The target is archease, from Archaea.

Target sequence: MDQPFRPLRDGVTYREHTADLWVEARGKDIEEVVNRLVNGLYGVIASSMNVKGEGVRKEIQGEGPDLETALVELLSEVLYMFDAGPYVVVESIVSVERGEKWDRINLSGKWYEFEIPEEHMGMEIKAVTYHGTEIRKEGREMVAKVLLDL

Starting minibinder: DDLEEVLRLRFPLEDLAEILQEFFGPIRRVSPDAKIAFEVINHGDGTVTMTIYAALSEEARERLERELEQ

Predicted complex (target, then binder):
């Protein structure tokens, strides 16, 4: 099937005008950093959200041959839950498992259906990408940086 | 083809979505095909620093400045 073809916002034809959005978070450990990245993702999408119902406890995960890959996979799952559920996570707990050839980042918390008032809508995130993803230690801080495709 | 810093602001995380929207539109209006990159640093204290980079001609940059002034 052919590539999607979208009209321009103000014109007859629209090609996707992508922008790069780097989100960086810092914290005392990777668990705190990952939580801050999740909140960063939500902050890009909306200034506020109205959660509905009681919420459901659920764990999601990202896996890969290194921690950076696991991070991208996890954040991609967060985005999927946002788009498909739709669900957002509140009060998440993050844990990291590191193996010889495989790393996993788990995120568990309460997931709620939500609504975003039109006046609080932000940018659409099309994808969490692998390009340039970095997790590093700077002094006593952990730092992670991911590239979002808008 | 040169990404240059256009703007750097620090503000509450809760304002990120609105502020991103506020600057994305004007940049696209003055330069529809420009490469744009945003960098957002979540400091963990409730604030973020956003830096906007764009590959703009001097003319487009001047137009953008006028548009952002009101």
């Amino acid at each position: 099937m052919d590539q999607p073809f979208r009209p321009l916002r103000d014109g007859v034809t629209y090609r996707e005008h992508t922008a790069d959005l780097w989100v960086e978070a810092r914290g005392k450990d990777i668990e705190e950093v990952v939580n801050r990245l999740v909140n960063g993702l939500y902050g890009v999408i909306a200034s506020s959200m109205n959660v509905k119902g009681e919420g459901v406890r659920k764990e999601i995960q990202g896996e890969g041959p290194d921690l950076e890959t696991a991070l991208v996979e996890l954040l991609s799952e967060v985005l999927y839950m946002f788009d498909a559920g739709p669900y957002v996570v509140v009060e998440s707990i993050v844990s990291v498992e590191r193996g010889e050839k495989w790393d996993r980042i788990n995120l568990s918390g309460k997931w709620y259906e939500f609504e975003i008032p039109e006046e609080h809508m932000g940018m659409e995130i099309k994808a969490v990408t692998y390009h340039g993803t970095e997790i590093r230690k700077e002094g006593r801080e952990m730092v992670a940086k991911v590239l979002l495709d808008l | 083809d040169d990404l240059e810093e256009v703007l750097r602001l620090r503000f509450p995380l809760e304002d990120l979505a609105e502020i991103l929207q506020e600057f994305f539109g004007p940049i696209r209006r003055v330069s529809p095909d420009a490469k744009i990159a945003f960098e957002v640093i979540n400091h963990g204290d409730g604030t973020v620093t956003m830096t906007i980079y764009a590959a703009l001609s001097e003319e487009a940059r001047e137009r953008l400045e006028r548009e952002l002034e009101q």

All structures and binding outcomes below come from computation, and none has been measured.

The starting design is the first incumbent, or best design so far. Its helical Glu14 grazes target Ser47, while Ala17 rests on target Ala46 and Ser47 and shares a backbone hydrogen bond with Gly43. If we swap in the Glu14Leu+Ala17Glu mutant, does the binder hold on any differently?

Result: Yes, its predicted hold is far weaker, with no reliable placement on the target. A carboxylate may sit poorly so near the target's backbone, though either mutation could be responsible.

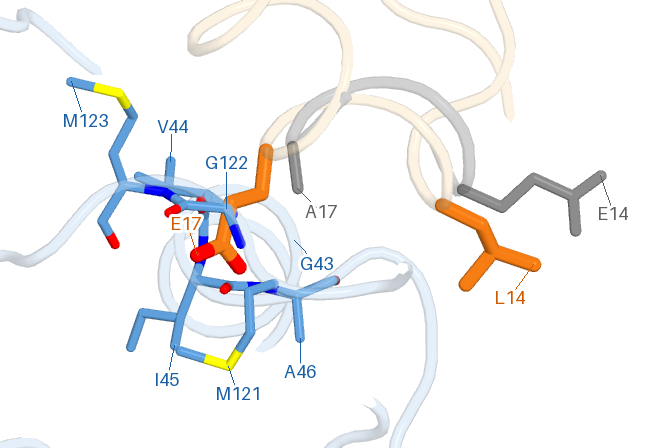
Glu14Leu+Ala17Glu overlaid on the earlier pose near Gly43, Ala46 and Met123, with old side chains gray, new ones orange and target residues blue. These views use one predicted model apiece and draw its polar contacts as dashes; a bond that most other predictions lack is treated as absent in the text.

Binder Leu16 lies against target Gly43 and Val44, and Asp33, in a loop, brushes target His17. Is binding lost with Leu16Arg+Asp33Pro?

Result: Yes, predicted binding declines sharply, and the pose is uncertain. Arginine may bring charge onto a nonpolar patch, or proline may distort the loop.

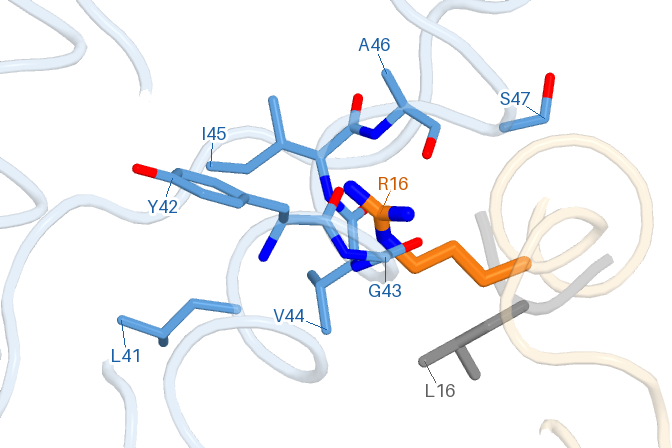
Leu16Arg overlaid on the earlier pose near target Gly43 and Val44.

Further along the helix from Leu16, binder Phe24 leans on target Met123. Does Leu16Phe+Phe24Trp cost us anything in binding?

Result: Yes, much of the predicted binding is lost, and no convincing complex emerges. Both side chains grow, so one or the pair may crowd the interface.

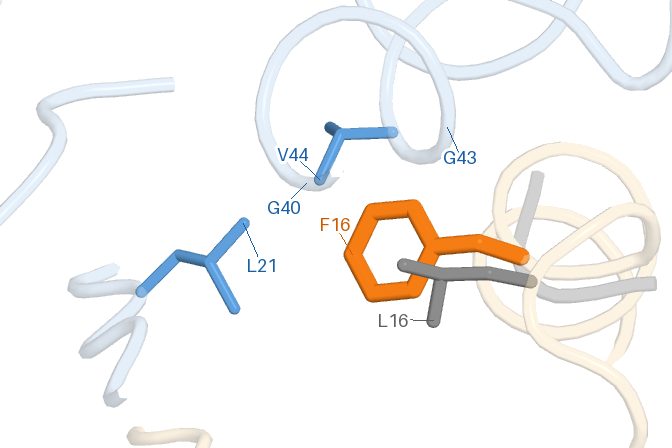
Leu16Phe overlaid on the earlier pose near target Gly43 and Val44.

Binder Leu20 touches target Val44 and Met123. Glu39, on the binder's contacting strand, lies against target Trp22 and forms a salt bridge with Lys145. Does Leu20Gln+Glu39Pro change the binder's hold?

Result: Yes, the modelled hold is far poorer, without a dependable pose. Both mutations are suspect: glutamine makes a greasy contact polar, while proline removes the charge and suits strands badly.

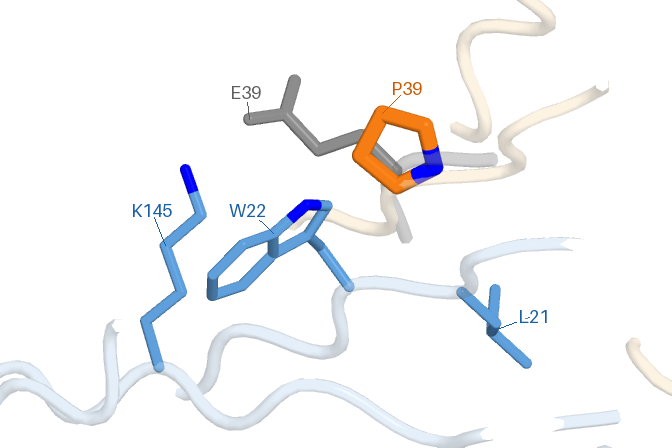
Glu39Pro overlaid on the earlier pose near target Trp22 and Lys145.

Binder Gly44 sits in a loop, just within reach of target Arg36. Is binding lost with Gly44Tyr?

Result: Yes, predicted binding declines, and the mutant cannot be placed with confidence. So faint a contact explains little, but the loop may need glycine's flexibility.

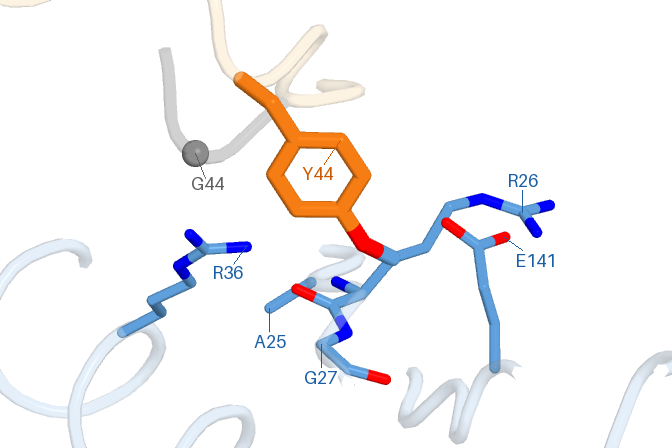
Gly44Tyr near target Arg26 and Arg36.

Binder Phe38 nestles against target Ala19, Leu21 and Leu150, its backbone pairing with Asp20 and Trp22. Does Leu20Phe+Phe38Arg, which also alters the binder's contact with target Val44 and Met123, cost us anything?

Result: Yes, the computed loss is large, and the pose is unresolved. Charge among nonpolar residues is a plausible cause, though added bulk at position 20 may contribute.

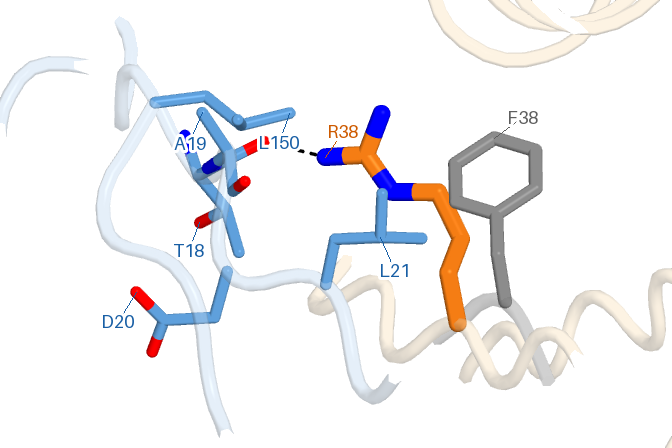
Phe38Arg near target Ala19, Leu21 and Leu150.

Binder Val40 touches target Leu21 and makes backbone hydrogen bonds with Trp22 and Glu24, while Phe24 meets target Met123. If we swap in Phe24Leu+Val40Trp, does the binder hold on differently?

Result: Yes, it is predicted to lose much of its hold, with no trustworthy pose. Tryptophan may overfill the space beside the paired strands, or leucine may cover Met123 less well.

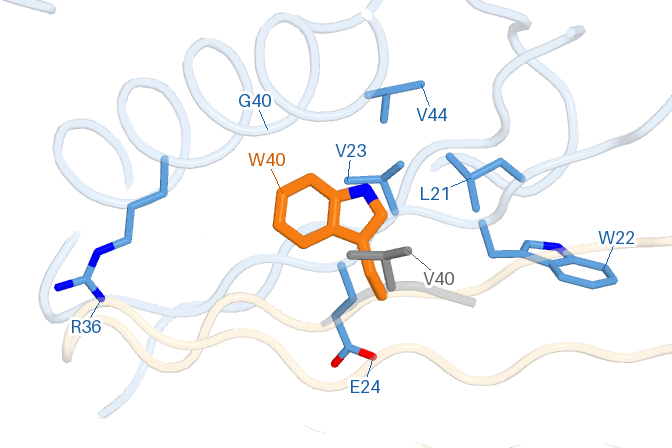
Val40Trp near target Leu21, Trp22 and Glu24.

Binder Gln21 touches target Gly122 and hydrogen-bonds to its backbone. Glu65, in the second helix, has no lasting target contact. Is binding lost with Gln21Arg+Glu65Met?

Result: No, predicted binding improves, and this mutant becomes the incumbent. Arg21 bonds to the backbone of target Met121 instead, while Met65 stays out of contact. Arginine's reach may suit this target loop, but neither mutation is tested alone.

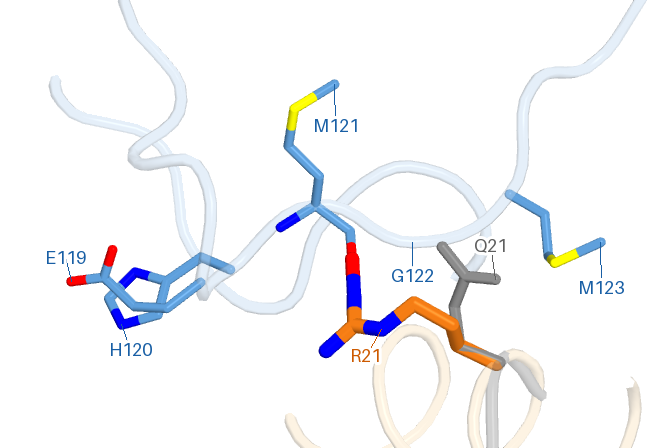
Gln21Arg near target Met121 and Gly122.

At the end of the binder's strand, Asn42 pairs with target Glu24 through the backbone and also hydrogen-bonds to the backbone of Arg36. Does Asn42Ile cost us anything?

Result: No, it brings a large predicted gain and is carried forward. Ile42 keeps the pairing and trades the Arg36 hydrogen bond for packing against target Val23, Ala25 and Arg36. A branched, strand-favoring hydrophobe probably fills this site better than an amide.

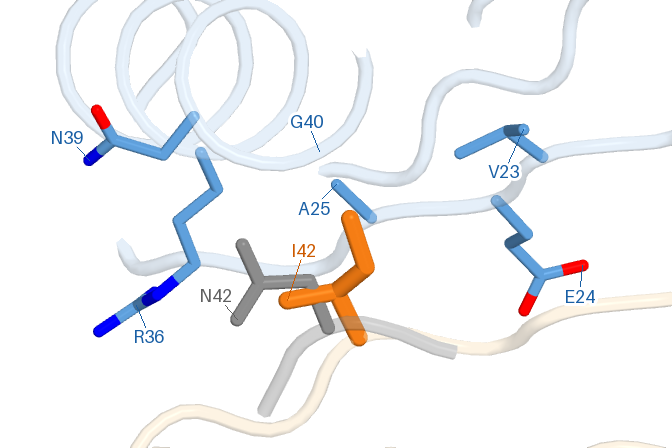
Asn42Ile near target Val23, Ala25 and Arg36.

Binder Leu16 still rests on target Gly43 and Val44. With Leu16Phe alone, does the binder hold on any differently?

Result: Not really; the prediction is about the same, so the incumbent stays. Phe16 touches the same residues, suggesting that either hydrophobe serves. This casts suspicion on Phe24Trp in the earlier pair, although the surrounding binder has since changed.

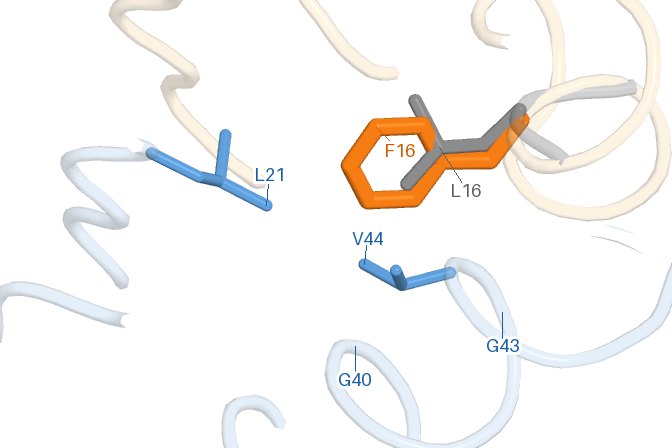
Leu16Phe near target Gly43 and Val44.

In the incumbent, Arg28 only skims target His17 and Thr18. Is binding lost with Arg28Lys?

Result: No, predicted binding is roughly preserved, and Arg28 is retained. Lys28 grazes just Thr18, and binder Ile36 slips off target Ala19. Swapping one positive side chain for another apparently matters little at this fringe.

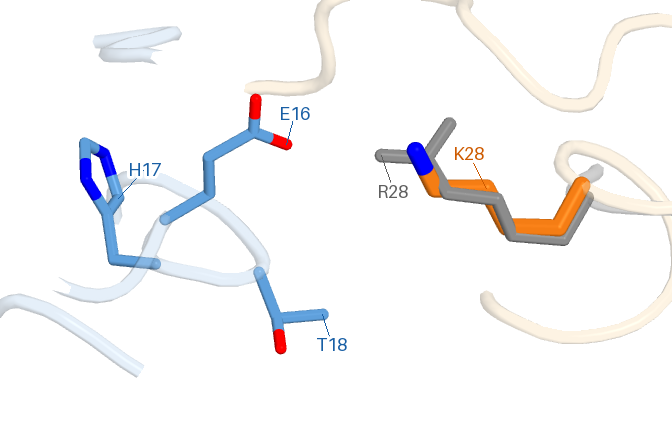
Arg28Lys near target His17 and Thr18.

Binder Leu13 lies against Asn39 in a target helix. Does Leu13Phe cost us anything?

Result: No, it gains predicted binding and becomes the incumbent. Phe13 extends across target Asn39, Gly40 and Gly43. Glycines leave a helix's backbone exposed, which likely makes a good seat for a flat ring. Binder Ile42 also gains a backbone bond to target Arg26 and leaves Ala25.

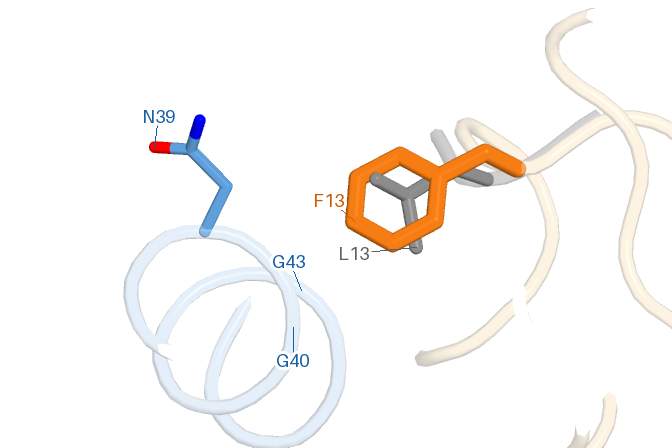
Leu13Phe near target Asn39, Gly40 and Gly43.

Neither Glu18 nor Pro26, both in the binder's first helix, touches the target consistently. If we swap in Glu18Leu+Pro26Ile, does the hold change?

Result: Yes, the modelled hold improves, and both mutations are kept. Leu18 reaches target Ser47 and His120, and Arg21 settles against target Gly122 and Met123, though Ile42 loses its Arg26 bond. Ile26 stays out of contact. The gain could come from wider packing, a steadier helix without proline, or both.

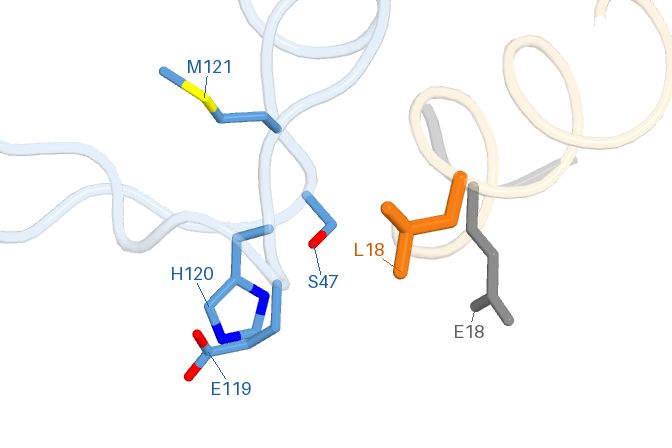
Glu18Leu near target Ser47 and His120.

Binder Ala17 still sits against target Gly43, Ala46 and Ser47, and Val40 against target Leu21. Is binding lost with Ala17Asn+Val40Asn?

Result: Yes, predicted binding declines, so the incumbent stands. Asn17 adds hydrogen bonds to the target backbone at Val44 and Ile45, and Asn40 adds one at Trp22. However, position 40 stops packing against Leu21, and binder Leu18 loses both its contacts. The new bonds probably fail to repay the lost packing and the cost of burying amides, though the blame cannot be divided.

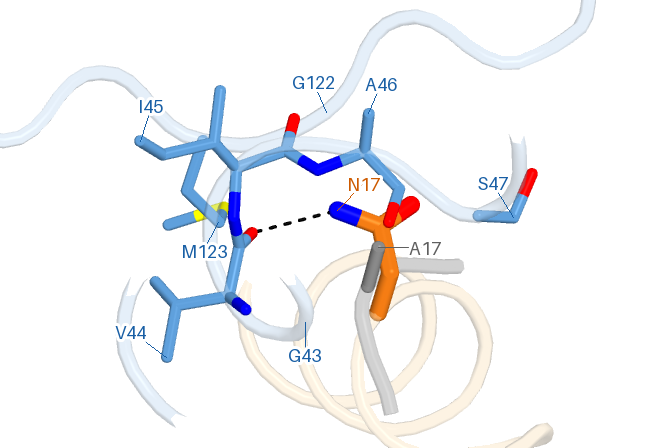
Ala17Asn near target Val44, Ile45 and Ala46.

Binder Phe38 now leans on target Leu21 while pairing with Asp20 and Trp22. Does Phe38Arg alone cost us anything?

Result: Yes, the predicted loss is large, and Phe38 stays. Arg38 bonds to the backbone of target Ala19 but gives up the Leu21 contact and Asp20 pairing. Binder Phe24 also leaves target Met123. This site appears to need a nonpolar side chain, consistent with the earlier Leu20Phe+Phe38Arg result.

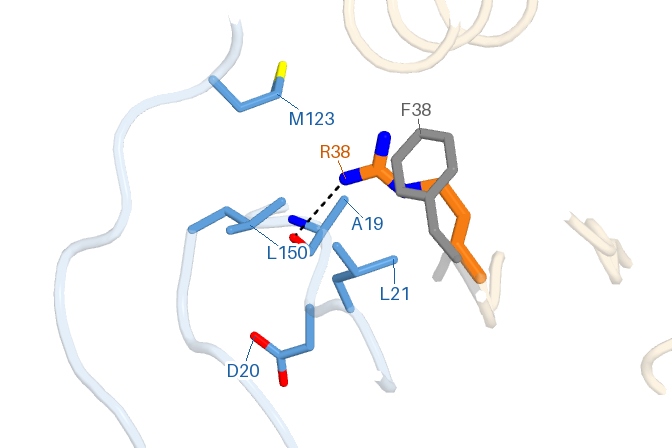
Phe38Arg near target Ala19, Asp20 and Leu21.

Binder Arg21 bonds to target Met121 and lies along Gly122 and Met123, while Val40 still covers target Leu21. Does Arg21Gln+Val40Arg change the binder's hold?

Result: Yes, the predicted hold is far weaker, and no credible pose remains. Earlier designs dock with Gln21, so a bulky charge beside target Leu21 is the likelier cause, though it is not isolated.

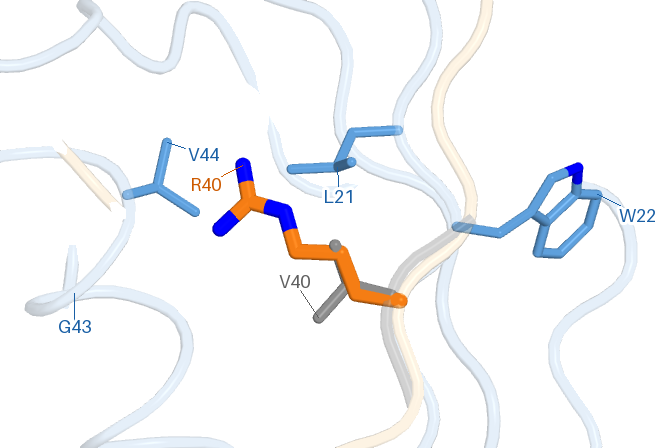
Val40Arg near target Leu21 and Val44.

The best design overall carries Leu13Phe+Glu18Leu+Gln21Arg+Pro26Ile+Asn42Ile+Glu65Met. Its interface is modelled with confidence, and it is predicted to bind far better than the start.

Final sequence: DDLEEVLRLRFPFEDLALILREFFGIIRRVSPDAKIAFEVIIHGDGTVTMTIYAALSEEARERLMRELEQ

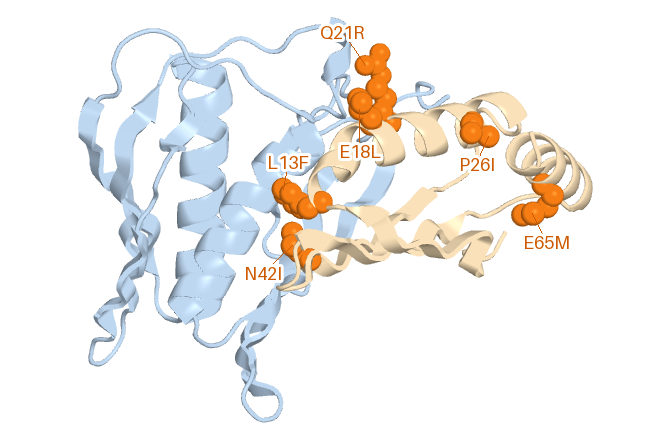
The final complex, with the target pale blue, the binder pale orange and side chains that differ from the start as orange spheres.

Against this target, the predictions favor a binder strand that pairs with target Asp20, Trp22 and Glu24 and carries nonpolar side chains: Phe38 and Val40 over target Leu21, and Ile42 against target Val23 and Arg36. Binder Glu39 supplies a salt bridge to target Lys145.

On the binder's helix, they favor an aromatic ring at 13 over target Gly40 and Gly43, leucine or phenylalanine at 16, and Leu20 and Phe24 against target Met123. Small Ala17, nonpolar Leu18 and long Arg21 complete this face, although the evidence for positions 17, 18, 20, 21 and 24 comes only from paired mutations.

The predictions argue against arginine at binder position 38 and tyrosine at 44. Less directly, they discourage polar or charged replacements at 16, 17, 20 and 40, tryptophan at 24 or 40, proline in the strand, and giving up close nonpolar packing for extra hydrogen bonds.